# Fitting a nanobody to an acidic ridge on a VOC family protein

How do you cover a run of carboxylates that are already comfortable in water? That was the problem posed by this site on a VOC family protein from Bacillota, where an acidic ridge lay among strands, helices and nonpolar side chains.

Target sequence: MGPIILVENLERSRDFYERILKQKVLIDFGVNISFEGGLAIHLSSHYDEVHLNKGVSSIIYGSNNAILSFETEELDEIYSDLKQLKVEFVHEIQEAPWGQRGITFYDPDNHVVTIGETMEIVIKHLYHQGLSIDEVVRKTAMPKAFVEETMQLLN

Starting nanobody (VHH): EVQLVESGGGVVQPGGSLRLSCAASGFTIGLHTMYWYRQAAGIERELIASIDDLGITDYVDSVKGRFTISRDNSENTMYLQMNSLRAEDTGLYYCAKKLLRIRLPGGPWPPIKLVWGQGTLVTVSS

Predicted complex (target, then binder):
């Protein structure tokens, strides 16, 4: 069981996560839709009625205090898709100090979502920029065995 | 929307040459591994060449030394230069890339799927 986010419109959020963010629906419970990988969306009015009992207006969106983190092999493609859809970005493509590029944006209910490159992609690019295996390990903080295995798969 | 459009096919005699093009839209071709496949009548599509985002190429044995994959990132286009063509090279040629995948860390990847162009026909006959 993974995180549940509350949404005002199930159809809108299902379309966003399933079609745009490429998540596979595991189970549709009607007021709750779960995705493979553990994320679920839940209708906020139903969740308040059954569990919170504090009124729907007590549910606060856009607080920036939680991040849904995803990863992809195709960062530039999802970035282009999101830009065409005019999603509200927190930041466009940025590279972290450990070499990983990522984007951060709001979903339809203003949940913060980030999508980063897989560490395999990061390691591949750093190595081909001329860093030694040990330099890649130090920069990324990834285990040496993981870095070595990633480099072998490129051959 | 990702789209791939192949062109450059035609009829050529054995020993001849053709250059196929794969025009890409909806993504930056140079940031992805790109593939060439071919399909002869009555058989399944066969991977014949690839070029990754770092420019590293790979070929099946039947085309090594005769075919060269390349790309022009300024034109967002991939190419397949085919030399010393043989009758067995006759078929429909497709470019392809992997469909975008996004996951939660530690979660399962969706199954790998390919996006294809419509194909361009190469006929090698005397």
């Amino acid at each position: 069981m993974g995180p549940i986010i509350l949404v005002e419109n199930l159809e809108r959020s299902r379309d966003f996560y399933e079609r745009i963010l490429k998540q596979k629906v595991l189970i549709d419970f009607g007021v709750n839709i779960s995705f493979e990988g553990g994320l679920a969306i839940h209708l906020s009015s139903h969740y308040d009625e059954v569990h919170l009992n504090k009124g729907v207006s007590s549910i606060i969106y856009g607080s920036n205090n939680a991040i849904l983190s995803f990863e992809t092999e195709e960062l530039d493609e999802i970035y282009s898709d999101l830009k065409q859809l005019k999603v509200e970005f927190v930041h466009e493509i940025q590279e972290a100090p450990w070499g990983q590029r990522g984007i951060t944006f709001y979903d339809p209910d203003n949940h913060v979502v980030t999508i980063g490159e897989t560490m395999e992609i990061v390691i591949k690019h750093l190595y081909h920029q001329g860093l030694s295996i040990d330099e890649v390990v130090r920069k990324t903080a990834m285990p040496k065995a993981f870095v070595e295995e990633t480099m072998q798969l490129l051959n | 929307e990702v789209q791939l459009v192949e062109s450059g096919g035609g009829v050529v005699q054995p020993g001849g040459s053709l250059r196929l093009s794969c025009a890409a839209s909806g993504f930056t071709i140079g940031l992805h591994t790109m593939y060439w496949y071919r399909q002869a009548a009555g058989i399944e599509r066969e991977l014949i060449a690839s070029i990754d985002d770092l420019g590293i190429t790979d070929y099946v044995d039947s085309v090594k030394g005769r075919f060269t994959i390349s790309r022009d990132n300024s034109e967002n286009t991939m190419y397949l230069q085919m030399n010393s063509l043989r009758a067995e090279d006759t078929g429909l040629y497709y470019c392809a890339k992997k469909l975008l995948r996004i996951r939660l860390p530690g979660g399962p990847w969706p199954p790998i799927k390919l996006v294809w162009g419509q194909g361009t026909l190469v006929t090698v006959s005397s």

Every structure and binding outcome here was computed, with no affinity measurement behind it. Numbering is sequential along each chain and follows no antibody scheme.

At the start, the binder's CDR1 met target E74, D76 and E77, while CDR2 faced the target helix carrying K124, H125 and H128. CDR3 ran along target S69 to E73 and reached target L21 and I78. Each trial edited the best nanobody so far, called the template, and was compared with it.

## Trial 1: H32A

Binder H32, in CDR1, hydrogen-bonded to target E74 and rested against target E77. Here H32A raised predicted binding by a large margin and entered the template.

Alanine only grazed target E77, but binder L31 now reached that residue, and binder K98 gained a salt bridge to target E73. Removing the ring may have let its neighbours settle closer to the ridge.

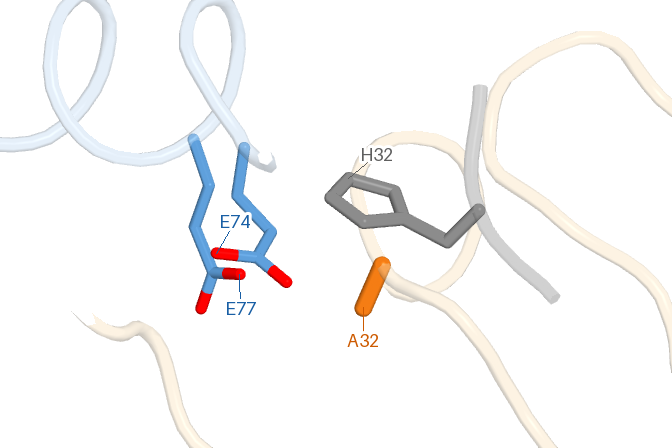
H32A beside target E74 and E77, with the old side chain gray, the new one orange and target residues blue. These views use one predicted model apiece and draw its polar contacts as dashes; the text goes by what most predictions agree on, which may be fewer bonds.

## Trial 2: I102Q

In CDR3, binder I102 sat in a pocket formed by target L21, K22, F70 and I78, with a backbone hydrogen bond to target Q23. Against this target, I102Q was predicted to be unfavorable, so isoleucine stayed.

Glutamine added hydrogen bonds to target T72 and the L21 backbone but lost contact with target F70. Those bonds probably did not repay burying an amide in largely nonpolar surroundings.

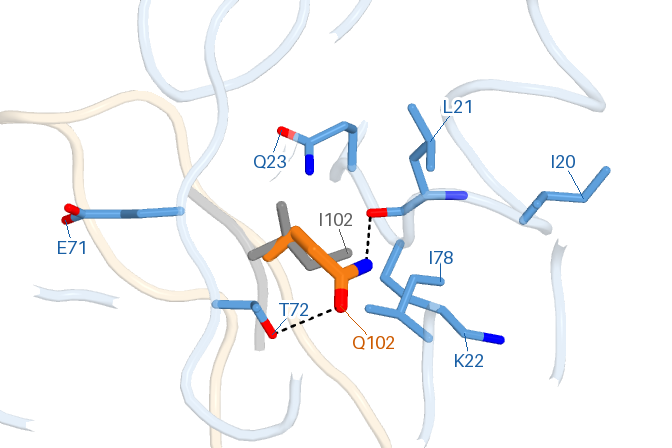
I102Q among target L21, Q23, T72 and I78.

## Trial 3: K98P

Binder K98, in CDR3, formed salt bridges with target E73 and E74. With K98P, the modelled association seemed to hold, and the template was unchanged.

Proline made no lasting target contact, while binder D53 gained a salt bridge to target K124. Either that compensated, or the lysine's ion pairs had been worth little.

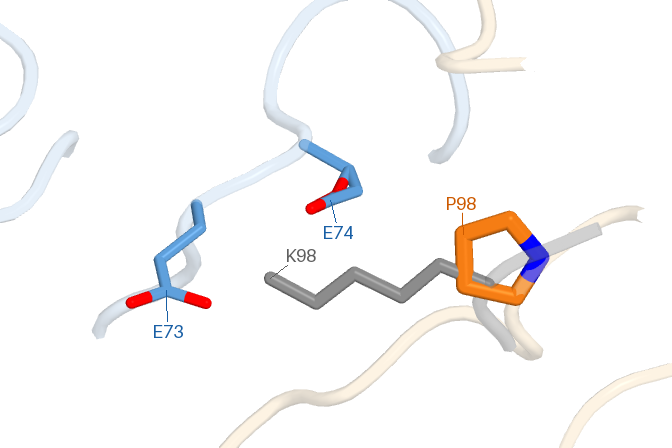
K98P beside target E73 and E74.

## Trial 4: I102P

Proline replaced binder I102, which touched target L21, K22, F70 and I78. The bottom line on I102P was far poorer predicted binding, and the edit was dropped.

The variant could not be placed reliably on the target. Proline lacks a backbone NH and isoleucine's reach, so it may have disrupted both the bond to target Q23 and the pocket packing.

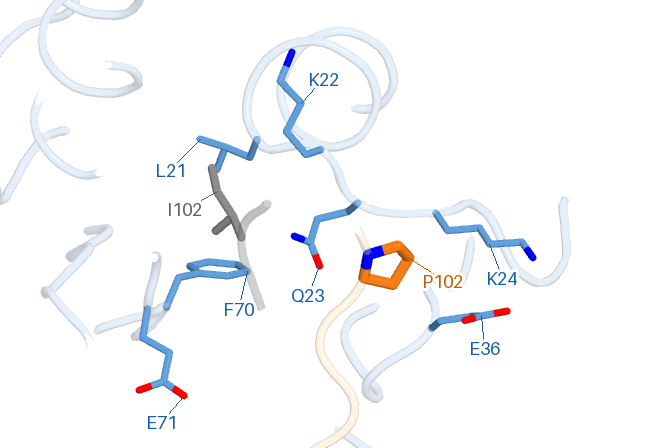
I102P laid onto the template's pose, near target L21, K22, Q23 and F70.

## Trial 5: A32V and I56P

Binder A32 grazed target E77, and binder I56, in CDR2, leaned on target H128. The predicted affinity class for A32V with I56P was unaltered, and neither was kept.

Valine packed against target E77 and proline still met target H128. Binder K98 lost its salt bridges as binder D53 paired with target K124, possibly an even trade.

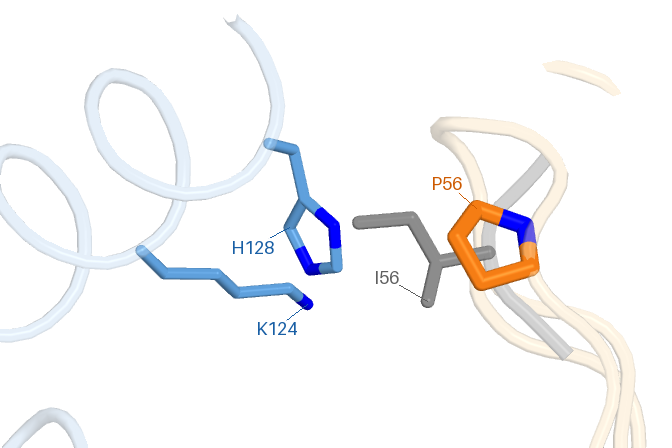
I56P beside target K124 and H128.

## Trial 6: L100P and W109F

Within CDR3, binder L100 contacted target K22, E74 and I78, while binder W109 covered target E71, T72, E73 and T118. Together, L100P and W109F were expected to raise affinity for the target, and both joined the template.

Proline kept leucine's partners and added target E77; phenylalanine gave up only target E71. Proline may have stiffened the loop in a useful shape, but neither edit was tested alone.

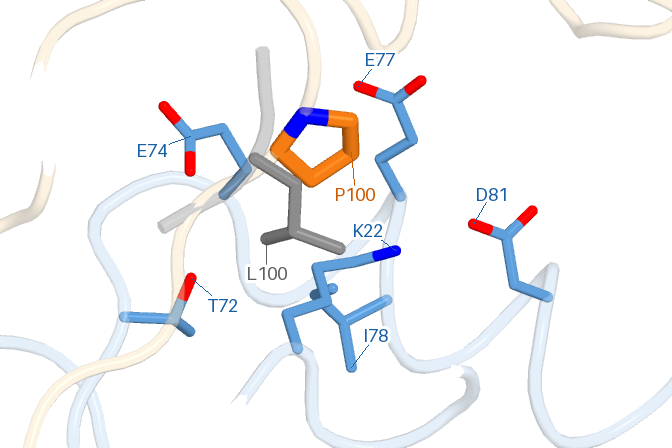
L100P among target K22, E74, E77 and I78.

## Trial 7: L31R and R101G

Binder L31, in CDR1, lay against target D76 and E77. Binder R101, in CDR3, formed a salt bridge with target E73 and backbone hydrogen bonds to target T72 and E74. Here L31R with R101G sharply lowered computed binding, and the pair was discarded.

The new arginine touched target D76 and hydrogen-bonded to target S80. Glycine preserved the backbone bonds but not the salt bridge. Lost charge pairing and a floppier loop could explain the drop, though L31R may have contributed.

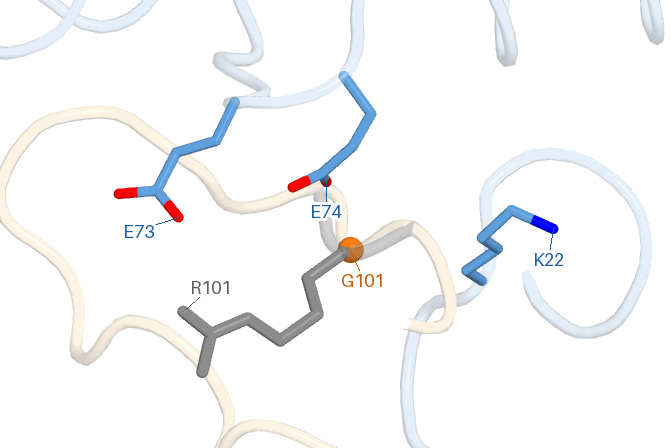
Binder R101G near target K22, E73 and E74.

## Trial 8: A32K and I102V

Binder A32 scarcely reached target E77, and binder I102 filled the pocket by target F70 and I78. The prediction for A32K with I102V against the target was strongly unfavorable, so the template stood.

Lysine formed salt bridges with target E74 and E77, but binder L31 and K98 lost the contacts they had gained with H32A. Valine kept isoleucine's partners with a smaller side chain. Crowding in CDR1, a looser pocket fit, or both may have outweighed the new ion pairs.

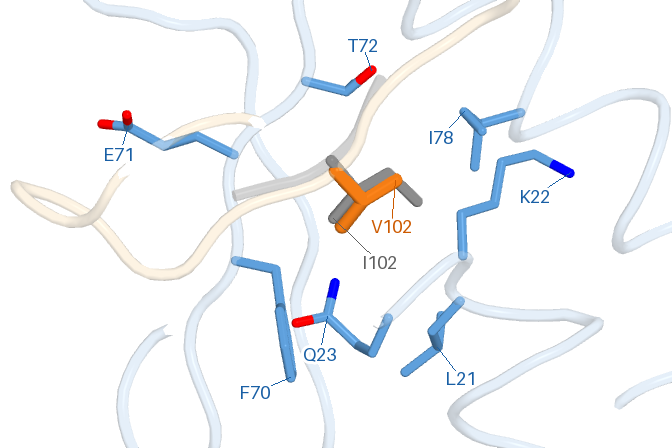
I102V among target L21, K22, F70 and I78.

## Trial 9: L104T

Binder L104, in CDR3, rested on target G37 and F70. With L104T, the predicted association seemed to hold, and leucine was retained.

Threonine touched the same residues, suggesting that this spot did not demand a large hydrophobic group.

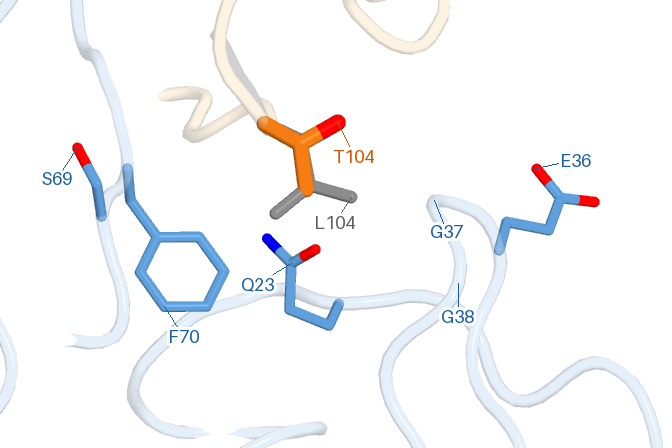
L104T beside target G37 and F70.

## Trial 10: I102G

This edit removed the binder side chain lodged among target L21, K22, F70 and I78. The bottom line on I102G was much poorer computed binding, and it was set aside.

No dependable binding pose emerged. Glycine presumably left the pocket empty and made CDR3 more flexible.

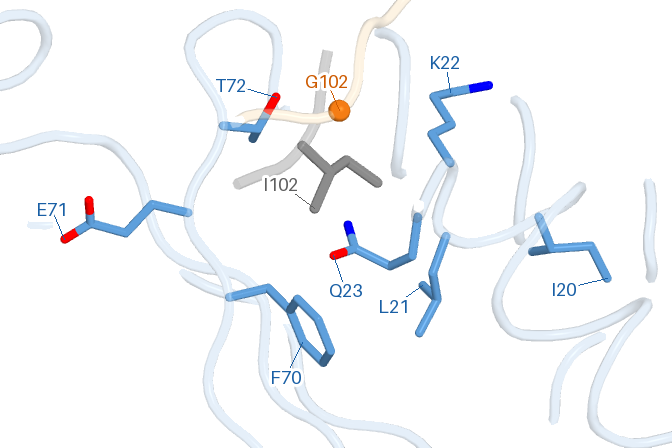
I102G laid onto the template's pose, near target L21, K22, Q23 and F70.

## Trial 11: K97H and L104I

In CDR3, binder K97 formed a salt bridge with target E77, and binder L104 touched target G37 and F70. K97H with L104I left the predicted affinity class unaltered, and neither was adopted.

Histidine hydrogen-bonded to target E77, and isoleucine kept leucine's contacts. Each apparently supplied an adequate substitute.

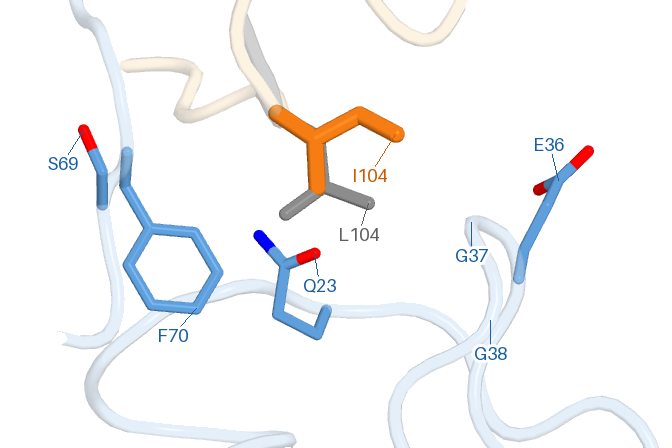
L104I beside target G37 and F70.

## Trial 12: P105V

Binder P105, in CDR3, lay on target strand residues S69 and E71. P105V was expected to leave affinity for the target intact and was not carried forward.

Valine, which has the NH that proline lacks, made a main-chain hydrogen bond with target S69 and added contact with target F70. Giving up proline's rigidity may have offset those gains.

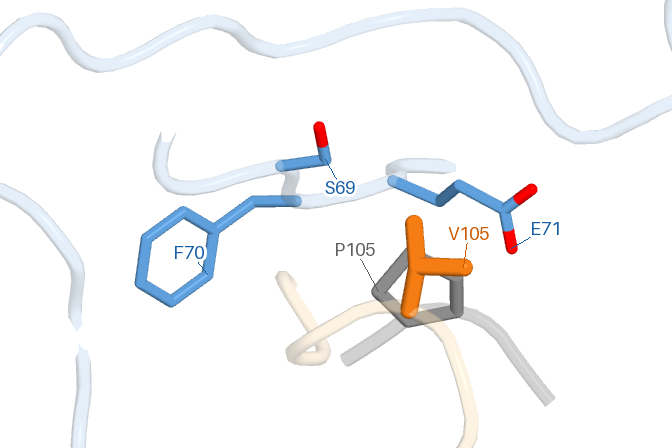
P105V along target S69, F70 and E71.

## Trial 13: D53N and R103H

Binder D53, in CDR2, sat near the like charge of target D76. Binder R103, in CDR3, held target E71 through packing, a salt bridge and a main-chain hydrogen bond. Here D53N with R103H kept predicted binding steady, leaving the template as it was.

Asparagine hydrogen-bonded to target D76, while histidine exchanged the salt bridge to target E71 for a hydrogen bond. Relieved repulsion might have balanced weaker attraction, or both effects might have been small.

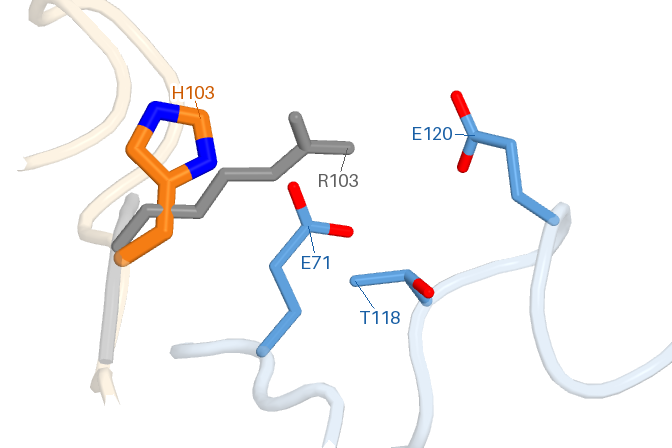
R103H near target E71, T118 and E120.

## Trial 14: L54N and I102N

Binder L54, in CDR2, lay across target K124, H125 and H128, while binder I102 occupied the pocket by target L21 and F70. Against the target, L54N with I102N was predicted to be highly unfavorable, and both were dropped.

The pose was too uncertain to assign contacts. A short polar group in the pocket was a plausible cause, given I102Q, but the share due to L54N remained unknown.

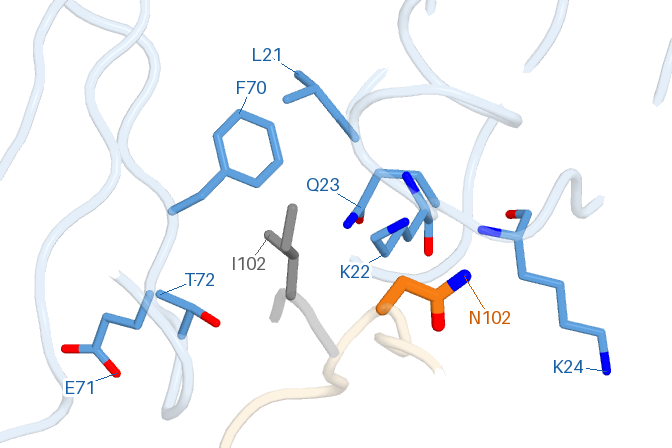
I102N laid onto the template's pose, near target L21, K22, Q23 and F70.

## Trial 15: I102Y and P105I

Binder I102 packed into its pocket and bonded to target Q23; binder P105 touched target S69 and E71. With I102Y and P105I, the modelled association seemed to deteriorate greatly, and neither was kept.

Tyrosine reached target I115 but lost target F70 and the Q23 bond. The new isoleucine paired with the backbone of target S69. Since the similar P105V was tolerated, an oversized ring seemed the likelier cause.

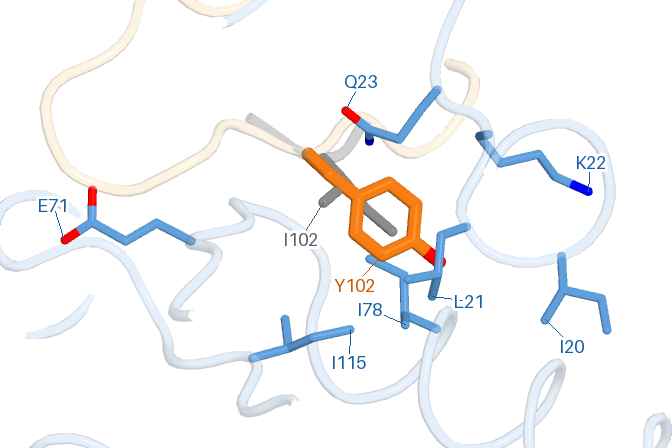
I102Y among target L21, K22, I78 and I115.

## Trial 16: L54R and P105A

Binder L54 contacted target K124, H125 and H128, and binder P105 contacted target S69 and E71. The bottom line on L54R with P105A was improved predicted binding, and both entered the template.

Arginine formed a salt bridge with target E117 and a hydrogen bond to target H125, despite approaching the target's own positively charged R101. Alanine kept proline's contacts and added a main-chain bond with target S69. Either edit could have helped, although that same bond had brought no net gain with valine.

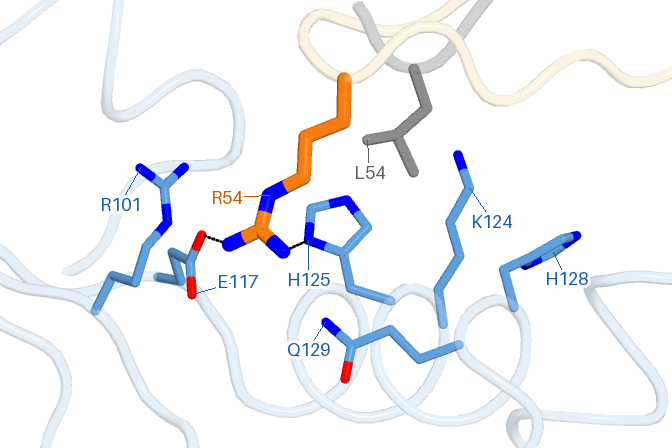
L54R among target R101, E117, K124, H125 and H128.

## Trial 17: D58M and R103L

Binder D58, in CDR2, only brushed target L154, while binder R103 was ion-paired with target E71. The predicted affinity class for D58M with R103L was severely compromised, so the pair was discarded.

Methionine packed against target L154. Leucine kept the backbone bond and packing with target E71 but lost the salt bridge, and binder F109 came away from target E71, T72 and E73. As histidine had been tolerated, this glutamate may need a polar partner, though D58M could not be ruled out.

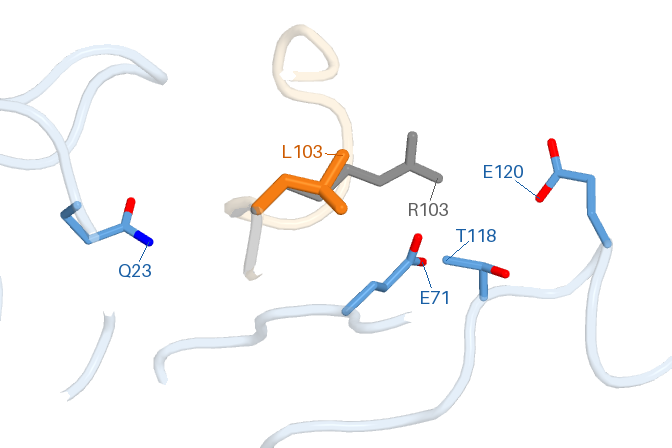
R103L near target Q23, E71, T118 and E120.

## The best design and what the target wanted

The best design came from trial 16 and carried H32A, L54R, L100P, P105A and W109F. Its predicted binding was far better than that of the start, and its interface was modelled with confidence.

Final nanobody: EVQLVESGGGVVQPGGSLRLSCAASGFTIGLATMYWYRQAAGIERELIASIDDRGITDYVDSVKGRFTISRDNSENTMYLQMNSLRAEDTGLYYCAKKLPRIRLAGGPFPPIKLVWGQGTLVTVSS

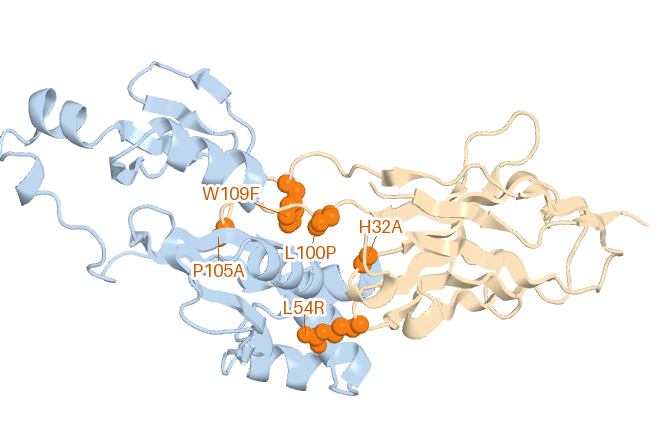
The whole final complex, with the target pale blue, the binder pale orange and side chains that differ from the start as orange spheres.

The predictions most clearly favored isoleucine at binder position 102, facing target L21, F70 and I78, and a small side chain at binder position 32. Glutamine, proline and glycine at 102 each fared worse, as did pairs containing valine, asparagine or tyrosine there.

The remaining preferences rested largely on paired edits. Along the acidic ridge, the predictions favored keeping binder R101 opposite target E73 and a basic or polar residue at binder position 103 opposite target E71. They also favored binder P100 with F109, and binder R54 with A105, the latter pair reaching target E117 and the S69 backbone. Binder positions 56, 97, 98, 104 and 105 tolerated some variation.

The modelled results argued against disturbing the nonpolar pocket, crowding CDR1, or stripping polar partners from target E71 and E73. Extra salt bridges or hydrogen bonds alone did not guarantee better predicted binding.